Side-chain requirements of a nanobody directed at PilZ

The site considered here, on the pilus biosynthesis protein PilZ from Pseudoalteromonadaceae, poses a problem of mixed chemistry. Its strands and loops present aromatic and aliphatic side chains alongside lysines and exposed backbone. A binder must shield the nonpolar groups from water without leaving polar ones buried and unpaired. All structures and binding effects described below are estimates from a structure prediction model, and none has been measured.

Target sequence: MQELLVDIEDQDELYRSYMPFLKSGGIFIKTNTRFDMGAAVSLRIMLPDALEEEEATGKVVWITPQGAQNSNPPGIGVSFDTEFELLNDKIVKLLGTALNHDKPTYTM

Starting nanobody (VHH): QVQLVESGGGLVQAGGSLRLSCAASGFTFPIVFAYWYRQAPGKEREWVAAIEGGGGDTEYADSVKGRFTISRDNAKNTVYLQMNSLKPEDTAVYYCYVISGDDYWGQGTQVTVSA

In silico complex, binder last:
């Protein structure tokens, strides 16, 4: 299982990365590393203003390749495994009313 | 009860076209991502195409880019795969896969492309 270090610097980046309609949530991770659709990954995530990393596991559910026409950065969308609902709740709380916006994200 | 029912498979000559359908029913949550996978005899199941639930972004495996088009009709809760310029190497069982809260697989439909 490949491990990814994810540093999310502010709320705008968290909003762009977050994938809200997945069962336990998910995030898009900018990376040039190749992954297969459905691959298992482990994550070490530094949320905005956090003192400690969050640890999670998940699977690849979306791939943006290099040179994608929509100008999104290359990377992968990762669905959190179901045991990480507390992490998902923390992200939802950090985003607050930003989740009601319809501004573009890295996957939508 | 959640169901995914694929249809549209069959036998076609190389250079021909087929359109696969995946009719989804019984879901409590919106379909967030939908996919087609395929499995050729003696090979591992491989990803073919993906579409996000808003009908916006699509992605394709390199081997099918420019020949296959994934789409969806939200009113019919159905996902499609239009397959053009078919090659013998496209011969496989094609599976619909969706993420809607949980993830779900269809039973598959056979596509056979003769030389």
């Amino acid at each position: 299982m490949q491990e990814l270090l994810v540093d999310i610097e502010d709320q705008d980046e968290l909003y762009r990365s977050y994938m809200p309609f997945l069962k336990s949530g998910g995030i898009f991770i900018k990376t040039n590393t190749r992954f297969d659709m459905g691959a298992a990954v482990s994550l070490r995530i530094m949320l905005p203003d956090a003192l400690e990393e969050e640890e999670a596991t998940g699977k690849v559910v979306w791939i943006t390749p290099q040179g994608a026409q929509n100008s999104n950065p290359p990377g992968i969308g990762v669905s959190f495994d179901t045991e990480f609902e507390l992490l998902n709740d923390k992200i939802v709380k950090l985003l607050g009313t930003a989740l009601n916006h319809d501004k573009p994200t890295y996957t939508m | 009860q959640v169901q995914l029912v694929e249809s549209g498979g069959g036998l076609v000559q190389a250079g021909g076209s087929l359109r696969l359908s995946c009719a989804a029913s019984g879901f409590t949550f919106p379909i967030v991502f939908a996919y087609w996978y395929r499995q050729a005899p003696g090979k591992e199941r491989e990803w073919v195409a993906a579409i996000e639930g808003g009908g916006g972004d699509t992605e394709y495996a390199d081997s099918v880019k420019g020949r296959f088009t994934i789409s969806r009709d939200n009113a019919k809760n159905t996902v499609y795969l239009q397959m053009n310029s078919l090659k013998p190497e496209d011969t496989a069982v094609y599976y619909c896969y969706v993420i809607s809260g949980d993830d779900y697989w269809g039973q598959g439909t056979q596509v056979t492309v003769s030389a």

Numbering is sequential along each chain rather than by an antibody convention, and residues belong to the binder unless assigned to the target. The starting model sets the complementarity-determining regions (CDRs) against a surface that includes target Phe21, Met37, Val61 and Trp62. Each trial is made from, and compared with, the best design so far, called the parent sequence.

1. Asp103Glu, in CDR3, leaves predicted binding essentially unchanged. Asp103 only grazes target Lys59, whereas the longer glutamate forms a salt bridge with it. Elsewhere, Glu52 gains contact with target Thr107 and Asp57 with target Asn70. An exposed ion pair may do little more than repay its desolvation cost, and the parent sequence is retained.

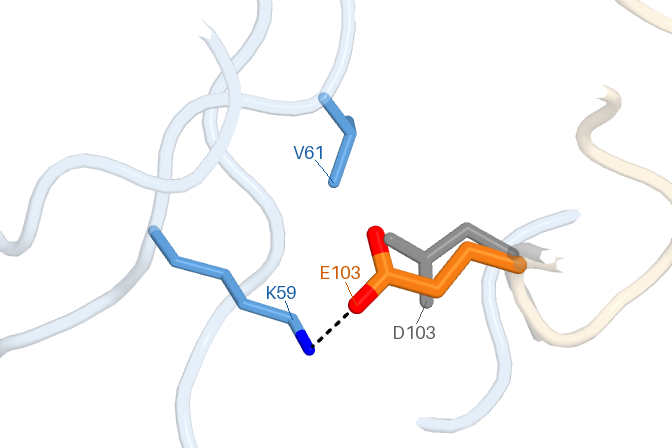
Asp103Glu near target Lys59 and Val61, with the old binder laid onto the new pose; close-ups show the old side chain in gray, the new in orange and target residues in blue. These views use one predicted model apiece and draw its polar contacts as dashes; the text counts only contacts that most of the models share.

2. Tyr97Phe, also in CDR3, ranks about level with the parent sequence and is not adopted. Removing the hydroxyl removes a hydrogen bond to target Lys59, and the remaining ring makes no persistent contact with the target. That hydrogen bond therefore appears dispensable.

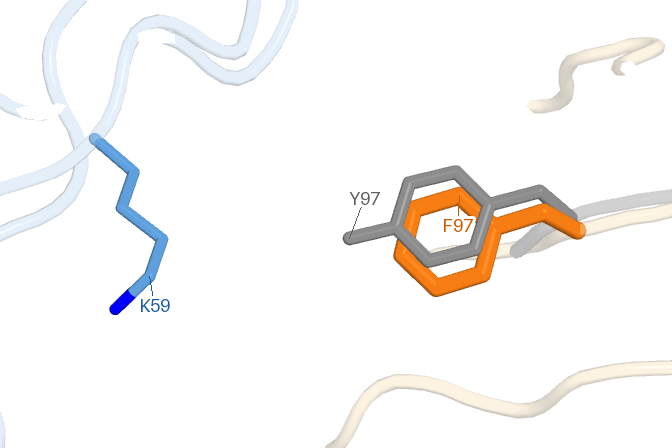
Tyr97Phe beside target Lys59.

3. With Tyr35Phe + Tyr97Ser, predicted binding is reduced, and the model cannot place the binder reliably. In the parent sequence, Tyr35 of CDR1 lies against target Met37 and Val61 and hydrogen-bonds to the Val61 backbone, a bond phenylalanine cannot make. Serine meanwhile removes the ring at 97, so either loss could be responsible.

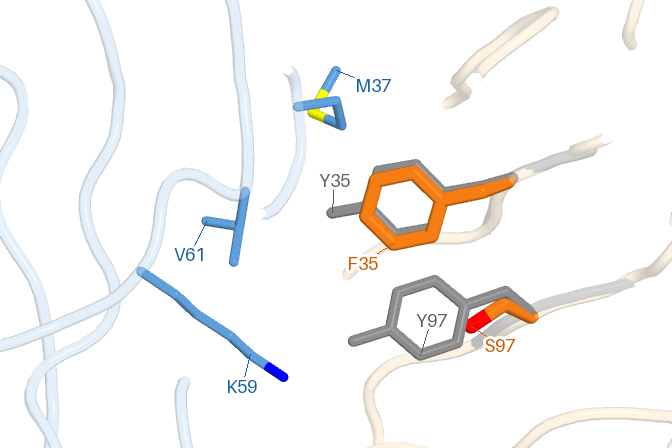
Tyr35Phe + Tyr97Ser laid onto the earlier pose, with target Met37, Lys59 and Val61.

4. Phe33Met + Ile51Leu ranks worse and yields no dependable complex. Phe33 of CDR1 rests against target Met19 and Trp62, while Ile51 of CDR2 scarcely reaches the latter. Flexible methionine may substitute poorly for a flat ring, although leucine could also disturb the support of CDR2.

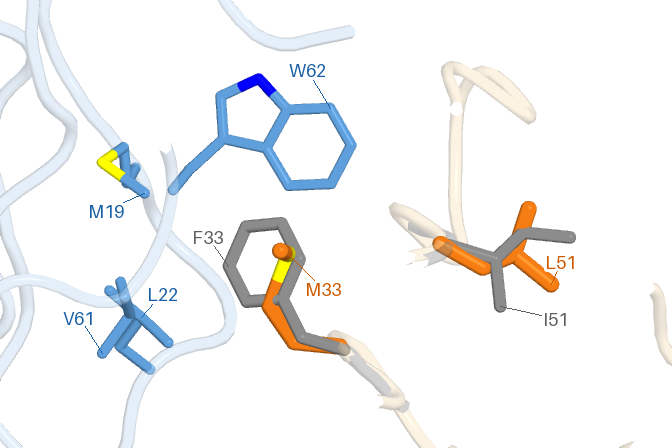
Phe33Met + Ile51Leu laid onto the earlier pose, with target Met19, Leu22, Val61 and Trp62.

5. Tyr35His + Asp102Asn reduces predicted binding, leaving the orientation of the binder uncertain. Histidine is shorter than tyrosine and may not reach the backbone of target Val61. In CDR3, asparagine removes the charge with which Asp102 pairs with target Lys23. The two effects cannot be separated.

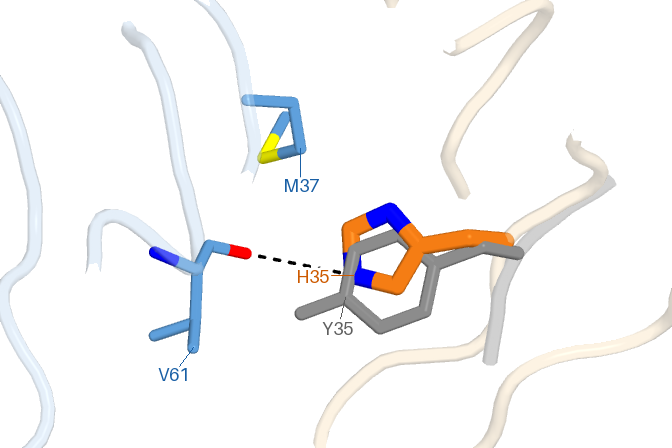
Tyr35His near target Met37 and Val61.

6. The pair Val32Asp + Tyr97Ile ranks worse, with no trustworthy binding geometry. Val32 of CDR1 contacts target Phe21 and Met108, a nonpolar setting in which a carboxylate would be costly to bury. Isoleucine also replaces the ring at 97 with a branched side chain, which may contribute.

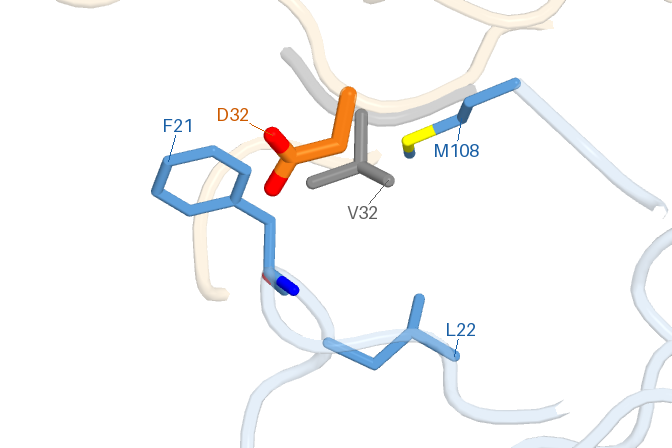
Val32Asp laid onto the earlier pose, with target Phe21, Leu22 and Met108.

7. Asp103Trp alone reduces predicted binding and leaves the complex poorly defined. The aspartate's marginal contact with target Lys59 does not readily explain this. Since glutamate is tolerated, the position may favor a negative charge near the lysine, or may lack room for an indole.

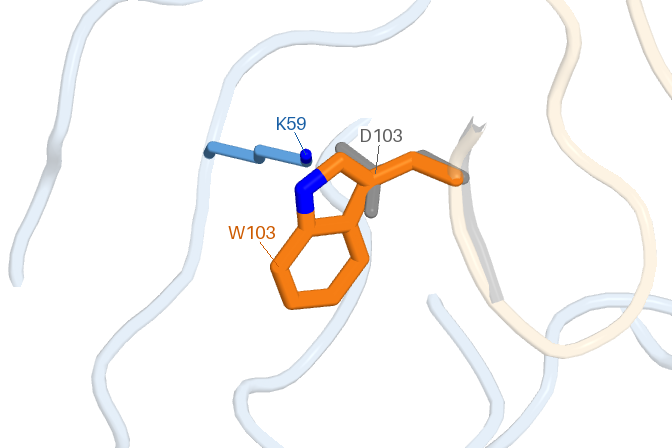
Asp103Trp laid onto the earlier pose, beside target Lys59.

8. Gly101Tyr, in CDR3, greatly improves predicted binding. Glycine hardly meets target Lys23, whereas tyrosine lies against both Leu22 and Lys23 of that target loop and forms a backbone-to-backbone hydrogen bond with Lys23. The ring plausibly covers the leucine and the aliphatic stem of the lysine, and replacing glycine may also steady CDR3. This variant becomes the parent sequence.

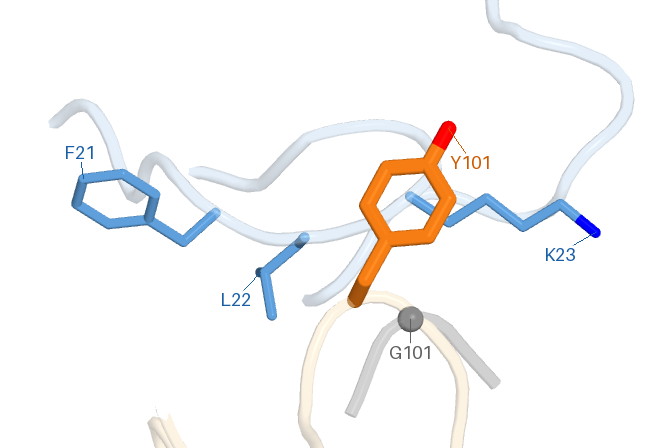
Gly101Tyr with target Phe21, Leu22 and Lys23.

9. Tyr97Leu + Ile99Val ranks far worse than the new parent sequence, and no reliable arrangement emerges. Ile99 of CDR3 contacts target Val61, and valine, one carbon smaller, may leave a gap there. Leucine gives up both the ring at 97 and the bond to target Lys59. Every nonaromatic replacement at 97 so far accompanies a loss, but always alongside a second change.

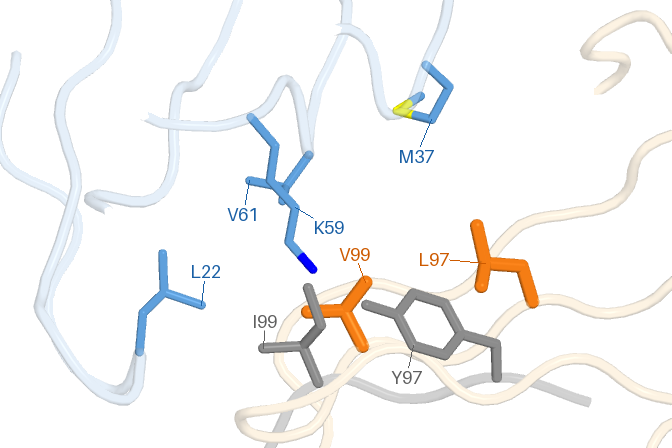
Tyr97Leu + Ile99Val with target Leu22, Met37, Lys59 and Val61.

10. Asp103Glu, now tested in the presence of Tyr101, leaves predicted binding about the same. In this parent sequence Asp103 already forms a salt bridge with target Lys59, and glutamate simply reproduces it. Aspartate is kept.

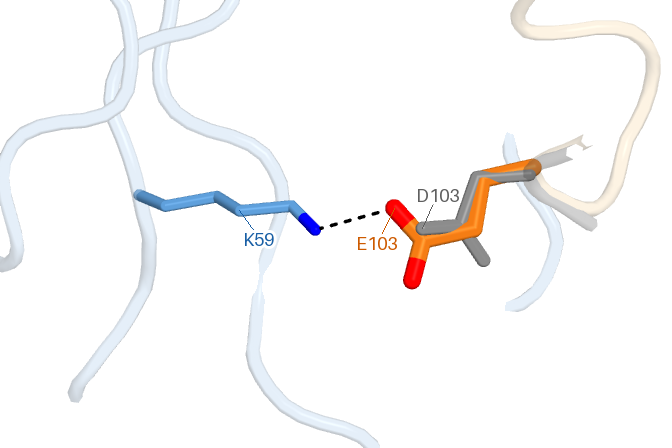
Asp103Glu beside target Lys59.

11. For Asp57Tyr + Asp102Gln, predicted binding is sharply reduced and the binder's position is unresolved. Asp57 of CDR2 lies against target Trp62, where a tyrosine ring might crowd the neighboring target loop. Glutamine removes the salt bridge to target Lys23. As in trial 5, neutralizing 102 coincides with a loss without being isolated as its cause.

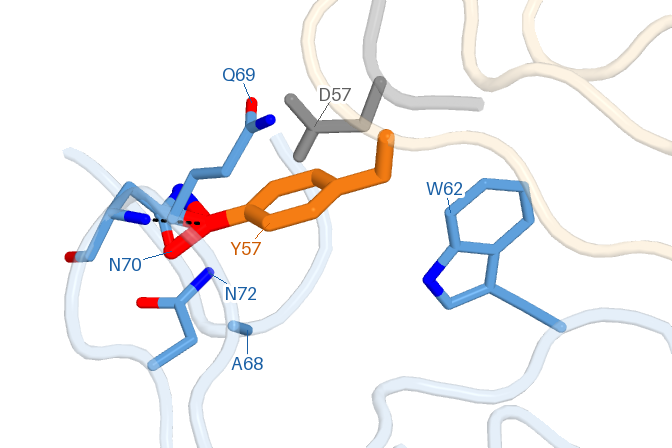
Asp57Tyr with target Trp62, Ala68, Gln69, Asn70 and Asn72.

12. Val32Pro + Ile99Thr ranks far worse, without a credible model of the complex. The original residues make nonpolar contacts, Val32 with target Phe21 and Ile99 with target Val61. Proline may distort the CDR1 backbone, while threonine offers less hydrocarbon and brings a hydroxyl to a hydrophobic surface.

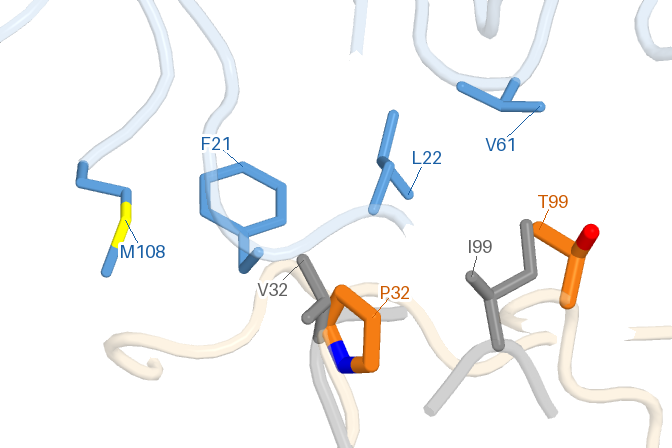
Val32Pro + Ile99Thr with target Phe21, Leu22, Val61 and Met108.

13. Ala50Gly + Asp57Ala, both in CDR2, greatly reduces predicted binding and gives no settled docking geometry. Ala50 and Asp57 each touch target Trp62. Shortening both probably uncovers part of the indole, and glycine may additionally loosen the binder's backbone.

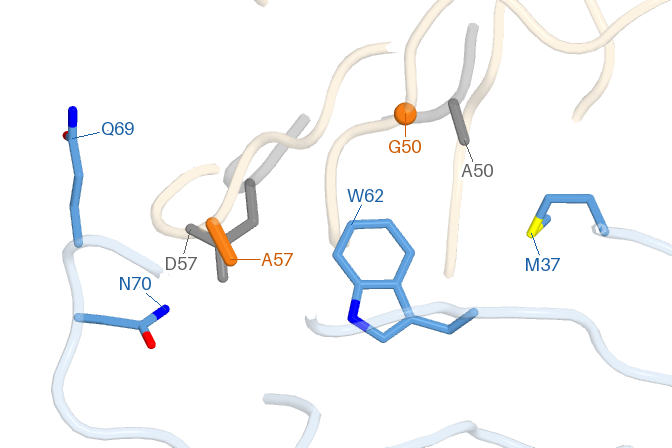
Ala50Gly + Asp57Ala with target Met37, Trp62, Gln69 and Asn70.

14. Thr58Gly, in CDR2, ranks worse. Threonine only brushes target Trp62, and glycine has no lasting target contact. However, Asp57 also loses its contact with target Trp62, and Tyr97 its hydrogen bond to target Lys59. The effect may thus be indirect, with threonine helping to hold CDR2 in shape.

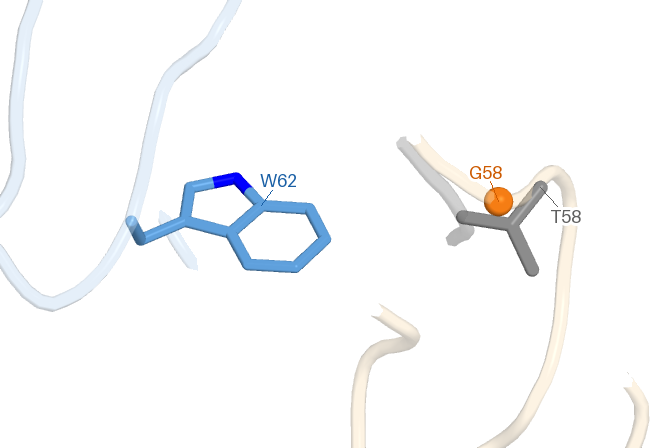
Thr58Gly near target Trp62.

15. With Phe29Tyr + Glu52Lys, predicted binding is improved. Position 29 in CDR1 has no consistent target contact before or after. In CDR2, Lys52 keeps the contact that glutamate makes with target Trp62, and also reaches target Thr107 and hydrogen-bonds to its backbone. Lysine can lay its hydrocarbon stem along an indole and donate a bond to a carbonyl, which makes it the likelier contributor, though it is not tested alone. Both replacements enter the parent sequence.

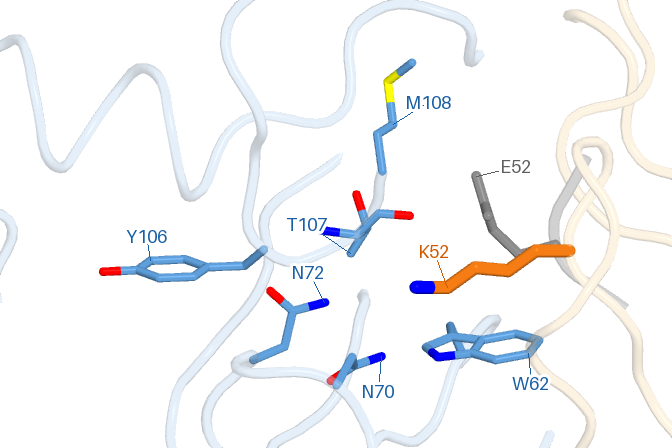
Glu52Lys with target Trp62, Asn70, Asn72, Tyr106, Thr107 and Met108.

16. Ser100Ala + Asp103Glu, both in CDR3, ranks better, and the pair is carried forward. Neither serine nor alanine at 100 engages the target steadily, and Glu103 preserves the existing salt bridge with target Lys59, so the contacts do not explain the gain. Because Asp103Glu is neutral in earlier backgrounds, alanine may act through loop conformation, but a joint effect remains possible.

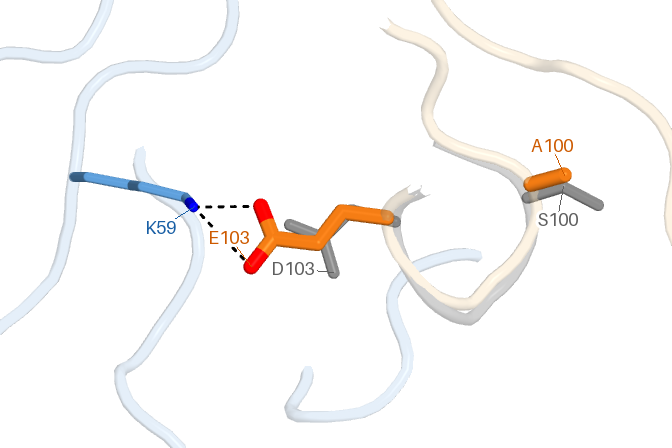
Ser100Ala + Asp103Glu with target Lys59.

17. Phe33Trp + Ile51Pro causes a large reduction in predicted binding, and the model finds no convincing placement. In the current parent sequence, Phe33 is surrounded by target Met19, Phe21, Val61, Trp62 and Met108. Tryptophan may overfill this pocket, while proline at 51, which removes a backbone amide hydrogen, could independently disrupt the base of CDR2.

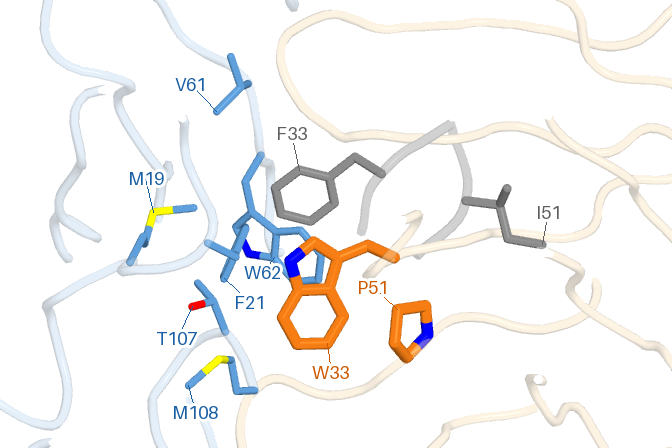
Phe33Trp + Ile51Pro with target Met19, Phe21, Val61, Trp62, Thr107 and Met108.

18. Phe33Met + Tyr101Phe ranks far worse. Phe101 retains the contacts with target Leu22 and Lys23, including the backbone hydrogen bond. Met33, by contrast, keeps target Phe21 and Val61 but loses Met19, Trp62 and Met108. Added contacts of Lys52 with target Thr107 and Ile99 with target Leu22 do not compensate. The pattern suggests an incompletely filled pocket at 33, although a role for the Tyr101 hydroxyl is not excluded.

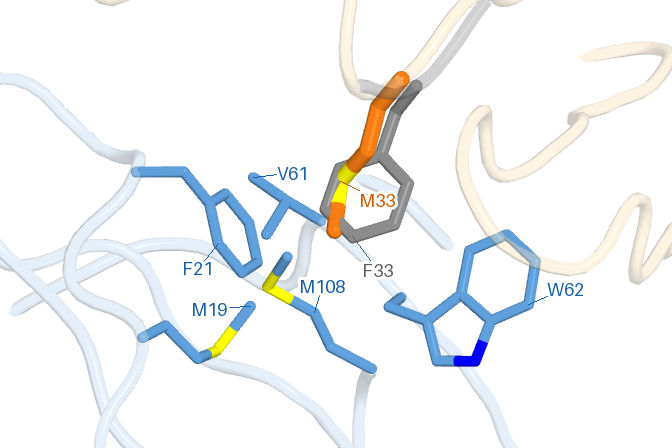
Phe33Met with target Met19, Phe21, Val61, Trp62 and Met108.

19. Phe33Glu reduces predicted binding severely, and no well-defined complex remains. This single replacement isolates the importance of position 33. Glutamate removes the ring from the pocket lined by target Met19, Phe21, Val61, Trp62 and Met108, and would presumably bury a charge with no counterion.

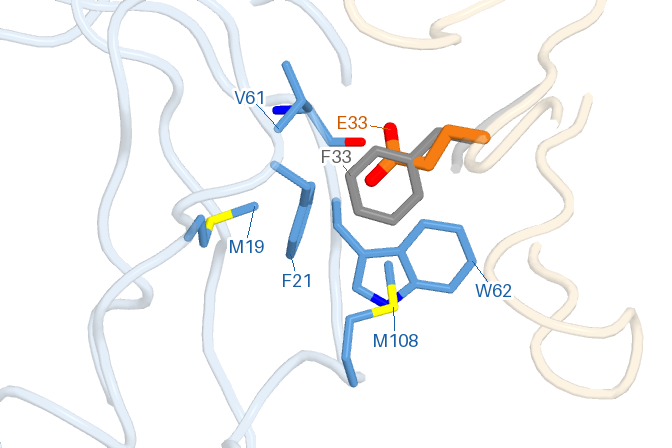
Phe33Glu laid onto the earlier pose, with target Met19, Phe21, Val61, Trp62 and Met108.

The best design overall is that of trial 16, carrying Phe29Tyr + Glu52Lys + Ser100Ala + Gly101Tyr + Asp103Glu. It ranks far better than the starting nanobody, and its interface is predicted with confidence.

Final sequence: QVQLVESGGGLVQAGGSLRLSCAASGFTYPIVFAYWYRQAPGKEREWVAAIKGGGGDTEYADSVKGRFTISRDNAKNTVYLQMNSLKPEDTAVYYCYVIAYDEYWGQGTQVTVSA

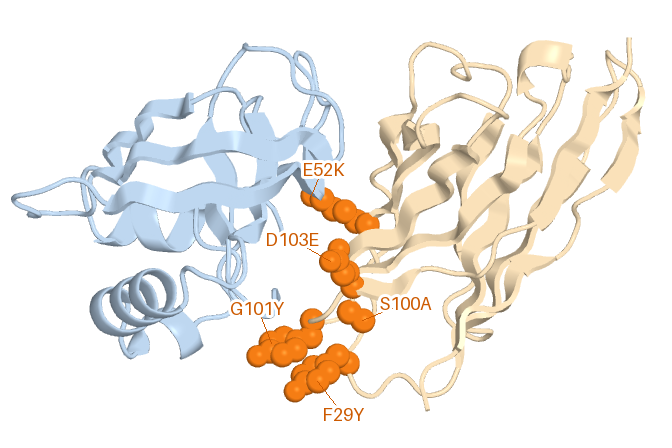
The whole final complex, with the target in pale blue, the binder in pale orange and side chains that differ from the start as orange spheres.

For this target, the predictions favor a closely fitted nonpolar center. Phenylalanine at 33 fills the main pocket, Val32 covers target Phe21 and Met108, and Ile99 meets target Val61. Tyr35 combines contact with target Met37 and a hydrogen bond to the backbone of target Val61. Ala50, Lys52, Asp57 and Glu59 surround target Trp62, with the lysine also reaching the backbone of target Thr107. Tyrosine at 101, against target Leu22 and Lys23, provides the clearest single gain.

At the rim, the favored design pairs Asp102 with target Lys23 and either acidic residue at 103 with target Lys59. The framework adds Trp47 against target Met37 and a salt bridge from Asp62 to target Arg34, though neither position is varied. At 97, phenylalanine serves about as well as tyrosine.

The predictions argue most directly against a negative charge at 33, tryptophan at 103 and glycine at 58. With less certainty, since the evidence comes from paired replacements, they also disfavor methionine or tryptophan at 33, loss of tyrosine at 35, a nonaromatic residue at 97, neutralization of 102, proline at 32 or 51, aspartate at 32, and smaller side chains against target Val61 and Trp62.